# Reshaping a minibinder against a Thalassospira cupin

The target was a cupin domain-containing protein from Thalassospira.

Target sequence: MEKPTENHPDHGKPVVDVHDGVKLLDSGVNFVGEQVSYPPGKAKIKSMLATMAPGQKTGWHKHGVPTYGYILEGQITVDYGDAGKTTYHAGEGVLEAMDYWHEGVNDGDVPARVVVVFMGAEGAENVIYKPDAPSD

Starting binder sequence: NEAEKYRKKIIKKFEKYSPEEIDKYAHYRVMEHVMNPDNEKLKEKAKIILEVAIALFEKNGEDPKIIAIFKAMLSYLKTGKMPSDQQ

In silico complex, binder last:
């Protein structure tokens, strides 16, 4: 029987148990101490598998809806500005920032693959890019 | 054609940009595609942006690590595969 503790950054072998669950996320509070909130209205969920090359950046953004990220492969380092910086590794679930600007980078040497789930609503903005980004 | 028209637009835009601004712009546009995978126009725009950026960076002798990152992103957009060597 393996311990269900390997969902955090640890140098040990991944937990594999066909008869046990591994907790990835059970919180409304994210890394920066922010309590996220569901938007009002009809649910509209959007999910995708994002692949980021080594060195690829997301650009500074935030989310108008609760957003879950699960790191399938590789790693993503997220910079929350003054609120801190941390690295998420394969096997970790991430509750993303809603009111804090942040930028992800794959600072590893292999592709990062992330399942992204926007737990949104009709009319809500899943991604809000920082206004001073060089987009024009 | 539309692709060549857009390419000329990007070349002209990048004449006004520093290497750092080109880098930020390219990353932003690639991620815009990643977050909207059903929008084929965004994918094609991202490819063109990366091609122009790589050509300029090579011509101007920019940091080889930056060029390698951009080539990896372009390779994935074109083929669904990354280069195996990202050193």

Every structure and binding outcome here came from computation, and none was measured at the bench.

## Step 1: K13H+M82Y

The starting binder was the first template, meaning the best design so far. Its Lys13, in helix 1, grazed target Asp136, and its loop residue Met82 rested on target Ala53 and Pro111.

Here's the takeaway for K13H+M82Y: predicted binding held steady, so the template stayed. His13 settled against Asp136, and Tyr82 additionally reached target Pro54, extra contact that apparently counted for little.

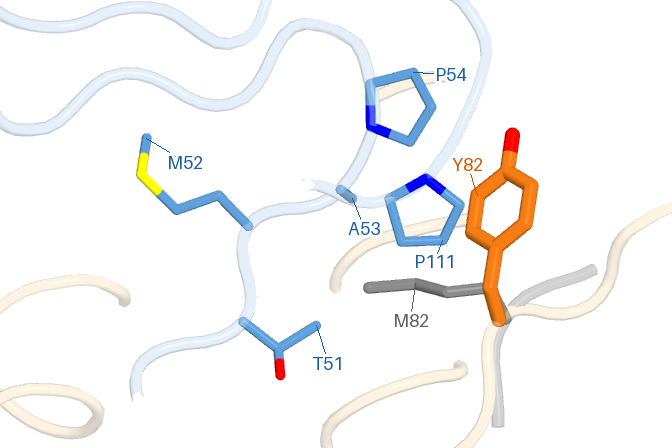
M82Y beside target Ala53, Pro54 and Pro111, with the old side chain gray, the new one orange and the target's residues blue. Each close-up shows one of several predicted models, with close polar atoms joined by dashes; the text counts only contacts that most of the models share.

## Step 2: Y28H+M31R

In the binder's helix 2, Tyr28 lay against target Tyr129, and Met31 against target Thr58.

I'd call Y28H+M31R a heavy loser for predicted binding, and it was dropped. Both contacts survived, with His28 adding target Ala133 and Arg31 adding Tyr129. A partly buried charge or a smaller ring may have outweighed those additions.

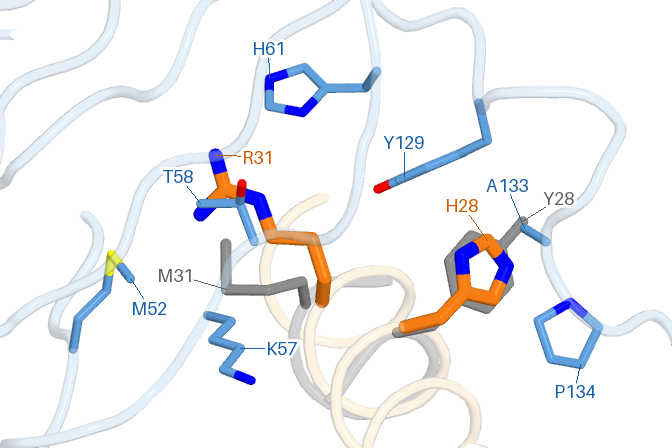
Y28H+M31R near target Thr58, Tyr129 and Ala133.

## Step 3: H27F+M31Q

Binder His27, in helix 2, touched target Gln56 and Lys57 and hydrogen-bonded to the latter's backbone. A turn along, Met31 met target Thr58.

Quick pass on H27F+M31Q: it seemed to hurt predicted binding badly and was discarded. The binder could not be placed reliably, leaving no contacts to read. Phenylalanine's ring cannot hydrogen-bond as histidine's does, but either replacement could have been responsible.

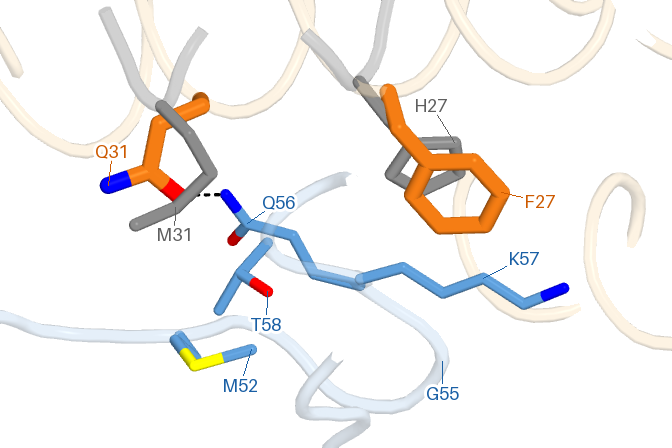
H27F+M31Q with target Gln56, Lys57 and Thr58.

## Step 4: M73V+Q86V

Binder Met73, in helix 4, leaned on target Gln56, while Gln86, in the binder's tail, brushed target Asp109.

The takeaway for M73V+Q86V was little change in expected binding, and neither was kept. Val73 still reached Gln56, suggesting a shorter side chain sufficed. Val86 found no lasting partner.

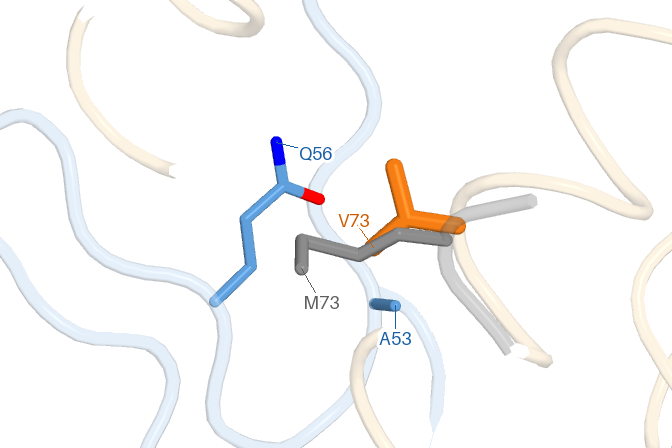
M73V beside target Ala53 and Gln56.

## Step 5: Y25F+M31N

Back in helix 2, binder Tyr25 sat against target Pro134, and binder Met31 against target Thr58.

I'd call Y25F+M31N a big winner for predicted binding, and it became the template. Asn31 stayed against Thr58 and hydrogen-bonded to its backbone and to target Tyr129. Phe25 kept Pro134 and added target Ser135, while binder Tyr6 and Lys9 engaged target Asp136. The short amide plausibly satisfied polar groups that methionine could not, though the gain belonged to the pair.

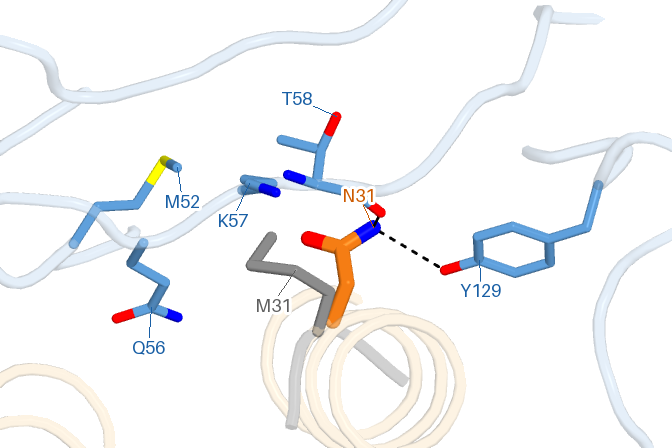
M31N near target Lys57, Thr58 and Tyr129.

## Step 6: K24R+N31W

On the same helix, binder Lys24 formed a salt bridge with target Asp132 and touched Pro134. Binder Asn31 linked target Thr58 and Tyr129.

At a quick pass, K24R+N31W seemed to hurt modelled binding, so the template stood. Arg24 traded the salt bridge for a hydrogen bond to Asp132's backbone. Trp31 covered target Met52, Thr58 and Tyr129 without asparagine's hydrogen bonds, so bulk was probably a poor substitute for polar pairing.

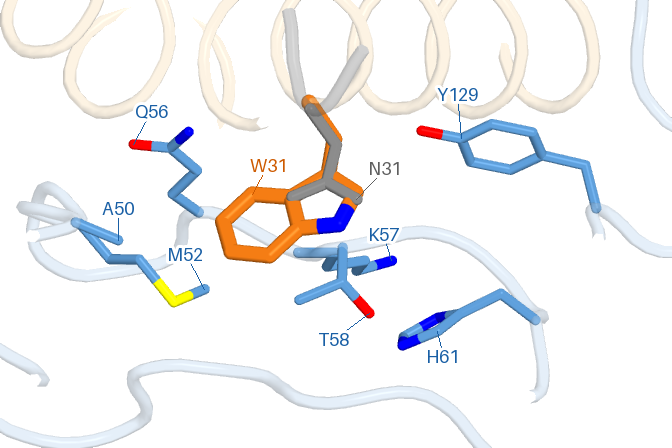
N31W among target Met52, Thr58 and Tyr129.

## Step 7: F25Y+M35E

Binder Phe25 touched target Pro134 and Ser135. At the end of helix 2, Met35 nestled among target Met48, Phe118 and Val127, with a backbone hydrogen bond to Lys46.

Here's the takeaway for F25Y+M35E: predicted binding deteriorated sharply, and the pair was dropped. Tyr25 gained a hydrogen bond to target Asp136, but Glu35 lost Met48 and Phe118. A carboxylate facing that greasy patch was the likelier culprit.

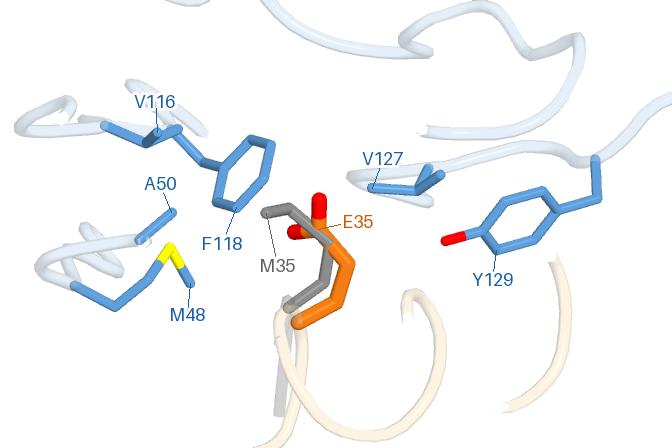
M35E facing target Met48, Phe118 and Val127.

## Step 8: I69M+M82I

Binder Ile69, in helix 4, lay over target Gly55, and binder Met82 over target Ala53 and Pro111.

I'd call I69M+M82I neutral for predicted binding, leaving the template unchanged. Both new residues kept the same partners, as might be expected of hydrophobic exchanges. Binder Asp23 lost its salt bridge to target Lys57 at no evident cost.

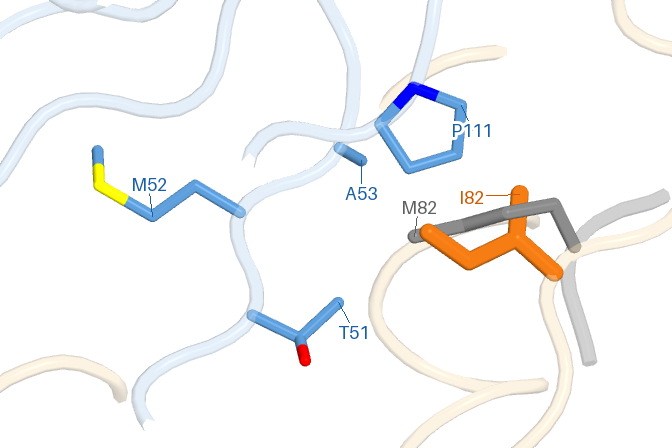
M82I beside target Ala53 and Pro111.

## Step 9: V34T+M35L

In helix 2, binder Val34 touched target Ala50, while its neighbour Met35 occupied the hydrophobic patch around target Phe118.

Quick pass on V34T+M35L: it seemed binding-neutral in the prediction and was not adopted. Thr34, similar in shape to valine, kept Ala50. Leu35 retained only the backbone bond to target Lys46, and the contacts did not explain why leaving the patch cost so little.

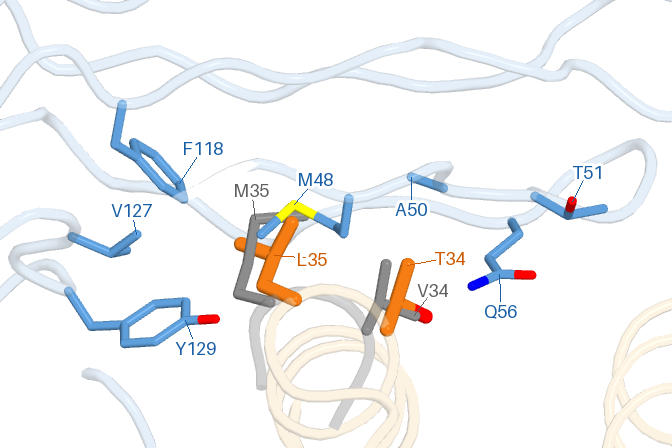
V34T+M35L near target Met48, Ala50 and Phe118.

## Step 10: Y6F+K45L

Binder Tyr6, in helix 1, lay against target Asp136 and hydrogen-bonded to it. Binder Lys45, in helix 3, just skimmed the same residue.

The takeaway for Y6F+K45L was a steep fall in predicted binding, and the template stayed. No dependable binding arrangement emerged. Removing both a hydroxyl and a positive charge may have left the target's acidic end poorly partnered.

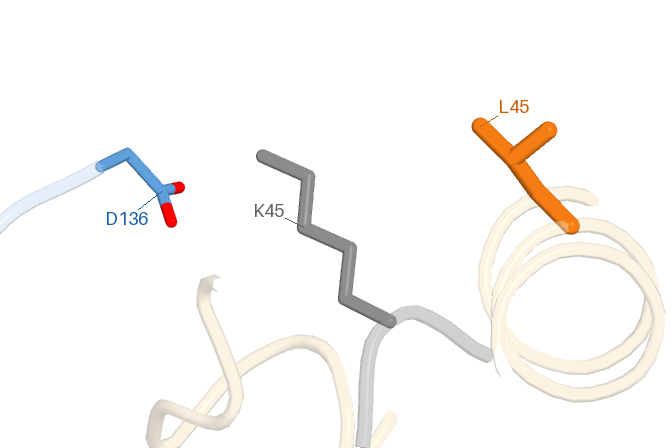
K45L overlaid on the template's pose, beside target Asp136.

## Step 11: Y28E+I69L

Binder Tyr28 now spanned target Gly59, Tyr129 and Ala133 and hydrogen-bonded to the backbone of Trp60. Binder Ile69 still covered target Gly55.

I'd call Y28E+I69L a loser for computed binding, and it was set aside. Leu69 added target Gln56, but Glu28 held only Tyr129, and binder Tyr6 and Lys9 let go of target Asp136. Losing tyrosine's broad ring and reach probably mattered, consistent with step 2.

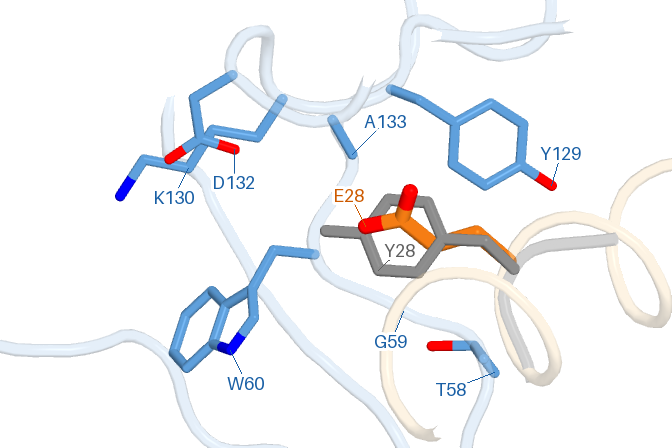
Y28E among target Gly59, Trp60, Tyr129 and Ala133.

## Step 12: E32D+I69T

Binder Glu32, in helix 2, made a backbone hydrogen bond to target Tyr129, and binder Ile69 rested on target Gly55.

At a quick pass, E32D+I69T seemed to help predicted binding, and it became the template. Asp32 preserved the backbone bond. Thr69 kept Gly55 and hydrogen-bonded to the backbone of target Pro54, suggesting that a small polar residue suited this loop. Elsewhere, binder Lys9 formed a salt bridge with target Asp136, while binder Lys13 lost its hold on that tail.

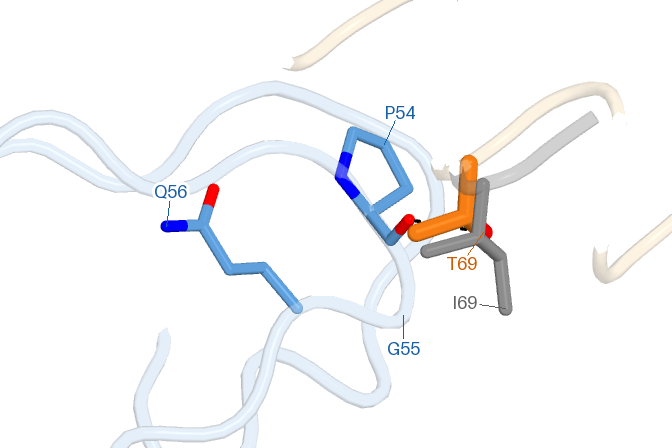
I69T beside target Pro54, Gly55 and Gln56.

## Step 13: V30N+D85E

Binder Val30, in helix 2, scarcely reached target Gln56, and Asp85, in the binder's tail, had no regular partner.

Here's the takeaway for V30N+D85E: modelled binding held steady, and neither was retained. Asn30 remained peripheral. The longer Glu85 made a salt bridge with target Arg113, perhaps offset by loss of the one between binder Lys9 and target Asp136.

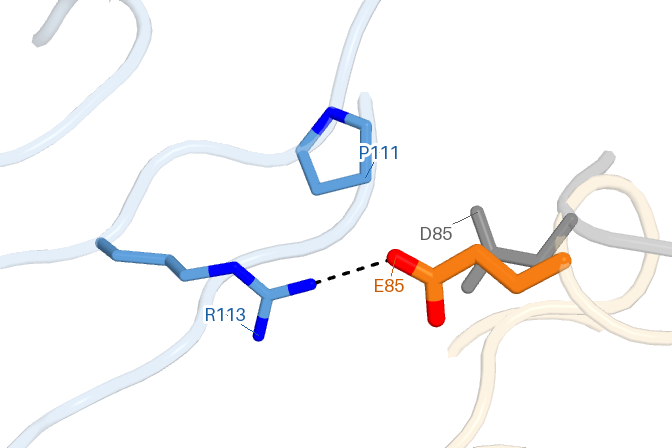
D85E near target Pro111 and Arg113.

## Step 14: H27Q+D32E

Binder His27 lay along target Gln56 and Lys57, bonding to the latter's backbone, and binder Asp32 had its backbone bond to target Tyr129.

I'd call H27Q+D32E neutral for expected binding, so the template stood. Gln27 reproduced histidine's contacts, while Glu32 touched Tyr129 without the bond. That tolerated reversal hinted that Thr69 mattered more in step 12, without isolating it.

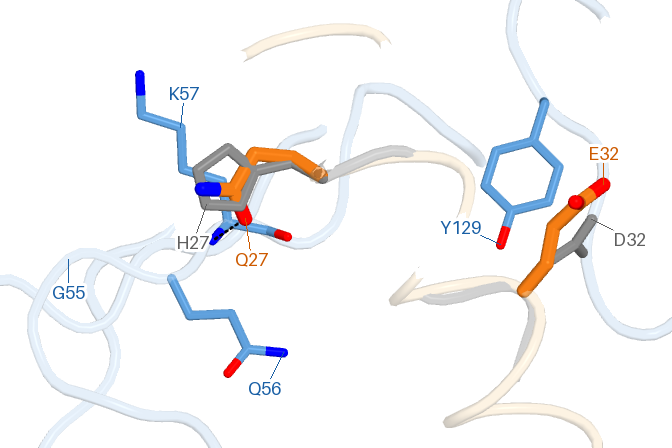
H27Q+D32E with target Gln56, Lys57 and Tyr129.

## Step 15: H27Q+K45R

Binder His27, against target Gln56 and Lys57, was replaced again, this time alongside binder Lys45, now salt-bridged to target Asp136.

Quick pass on H27Q+K45R: predicted binding seemed unmoved, and the pair was not kept. Gln27 again bonded to Lys57's backbone and Arg45 maintained the bridge, although binder Lys9 lost its own. Both replacements apparently preserved the relevant chemistry.

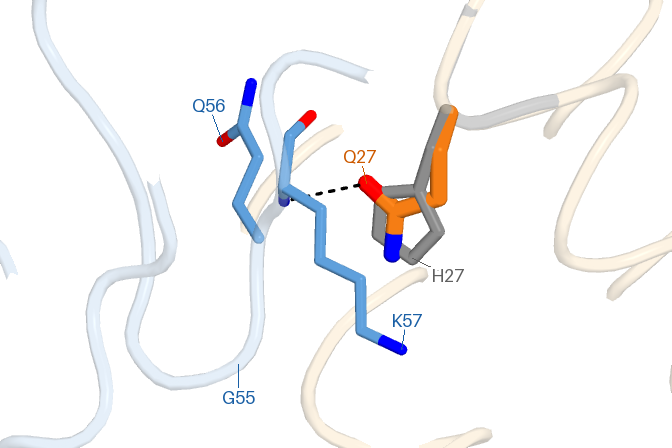
H27Q beside target Gly55, Gln56 and Lys57.

## Step 16: R29Y+P37L

Binder Arg29, in helix 2, hydrogen-bonded to the backbone of target Pro134 and touched Asp136. In the following loop, binder Pro37 met target Met48.

The takeaway for R29Y+P37L was much poorer predicted binding, and it was discarded. Tyr29 bonded to Asp136 and Leu37 added target Lys46, but binder Asp32 and Asn36 lost their hydrogen bonds to target Tyr129 and Lys46, respectively. Losing a positive charge or proline's rigidity could have been to blame.

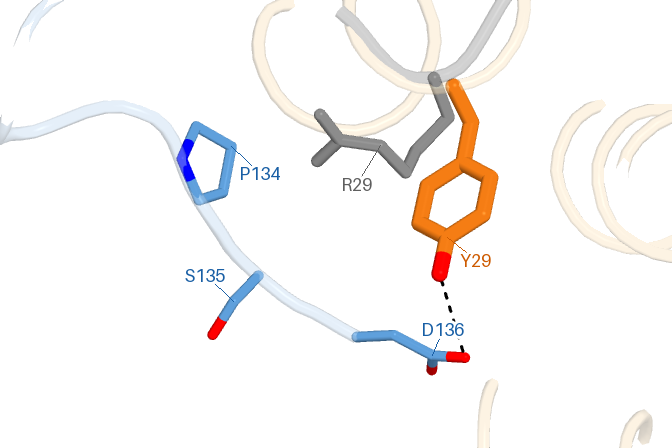
R29Y near target Pro134, Ser135 and Asp136.

## Step 17: P37I+T69W

Binder Pro37 touched target Met48, while binder Thr69 sat on target Gly55 and bonded to Pro54's backbone.

I'd call P37I+T69W a severe loser for predicted binding, and it went no further. The binder's position was too uncertain to assign contacts. Tryptophan may have crowded the target's loop, or removing proline may have loosened the binder's.

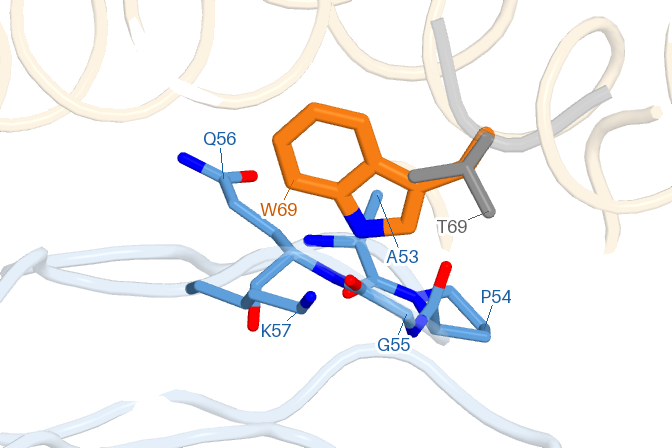
T69W overlaid on the template's pose, near target Pro54, Gly55 and Gln56.

## Step 18: K24N+V34W

Toward opposite ends of helix 2, binder Lys24 touched target Pro134 and binder Val34 touched target Ala50.

At a quick pass, K24N+V34W seemed to hurt computed binding and was rejected. Asn24 only grazed Pro134. Trp34 spread onto target Thr51, Met52 and Thr58, bonding to Thr51's backbone, yet binder Asp32, Asn36 and Pro37 all lost contacts. The large ring may have wedged its neighbours away.

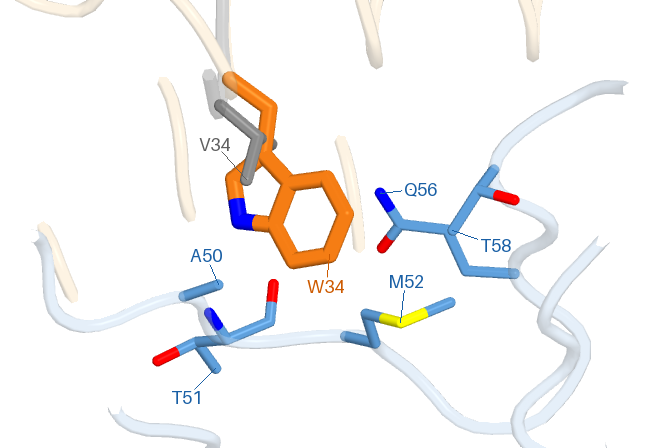
V34W among target Ala50, Thr51, Met52 and Thr58.

## Step 19: P37W+Y76T

Binder Pro37 rested on target Met48, and binder Tyr76, in helix 4, both touched and hydrogen-bonded to target Thr51.

Here's the takeaway for P37W+Y76T: predicted binding deteriorated, and the template stayed. Thr76 touched Thr51 without the bond. Trp37 added target Lys46, but binder Asn36 lost its bond there, as in step 16. Shorter reach at 76 or a disturbed loop could have accounted for the decline.

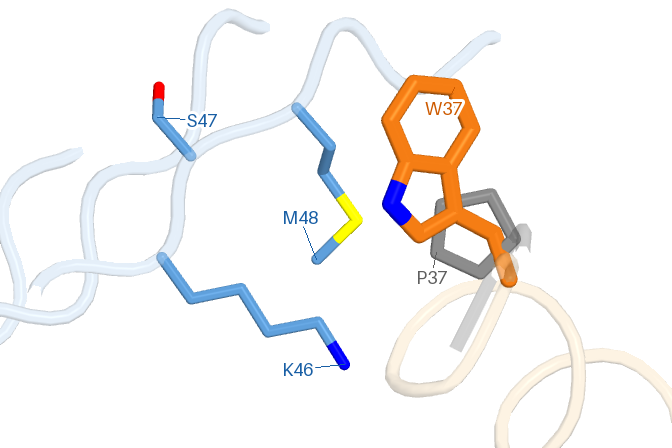
P37W beside target Lys46, Ser47 and Met48.

## What this target wants from a binder

The best design came from step 12 and carried Y25F+M31N+E32D+I69T. It had a confidently modelled interface and was predicted to bind far better than the start.

Final binder sequence: NEAEKYRKKIIKKFEKYSPEEIDKFAHYRVNDHVMNPDNEKLKEKAKIILEVAIALFEKNGEDPKIIATFKAMLSYLKTGKMPSDQQ

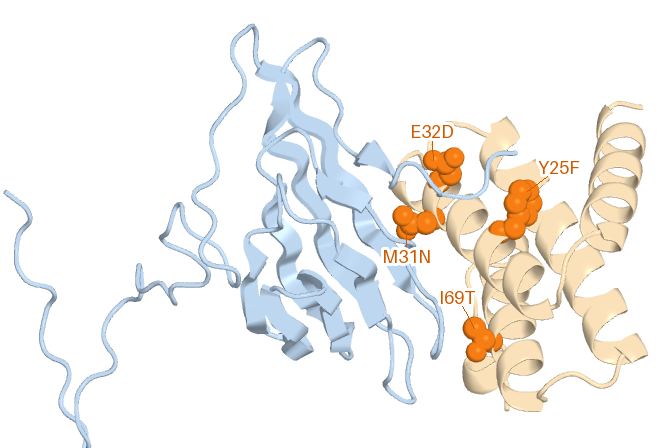
The final complex, with the target pale blue, the binder pale orange and side chains that differ from the start as orange spheres.

Replacements came in pairs, so preferences at single positions remain inferences. The predictions favored an interface carried by binder helix 2, with hydrogen bonds to the target's loop backbone from Lys57 to Trp60. On the binder, that meant histidine or glutamine at 27, tyrosine at 28 and asparagine at 31, supported from helix 4 by the hydroxyls of Thr69 and Tyr76.

Around the target's acidic tail, they favored binder Phe25, Tyr6 and positive side chains at 29 and 45. Against the target's strands, they favored a compact residue at binder position 34, a hydrophobic one at 35 and proline at 37. Binder positions 73 and 82 tolerated other largely hydrophobic side chains.

The changes to avoid, by these predictions, were acids at 28 or 35, tryptophan at 31, 34 or 69, loss of Pro37, and stripping polar partners from target Asp136. Touching more of the target was not enough: both gains came with small polar side chains that hydrogen-bonded to its backbone.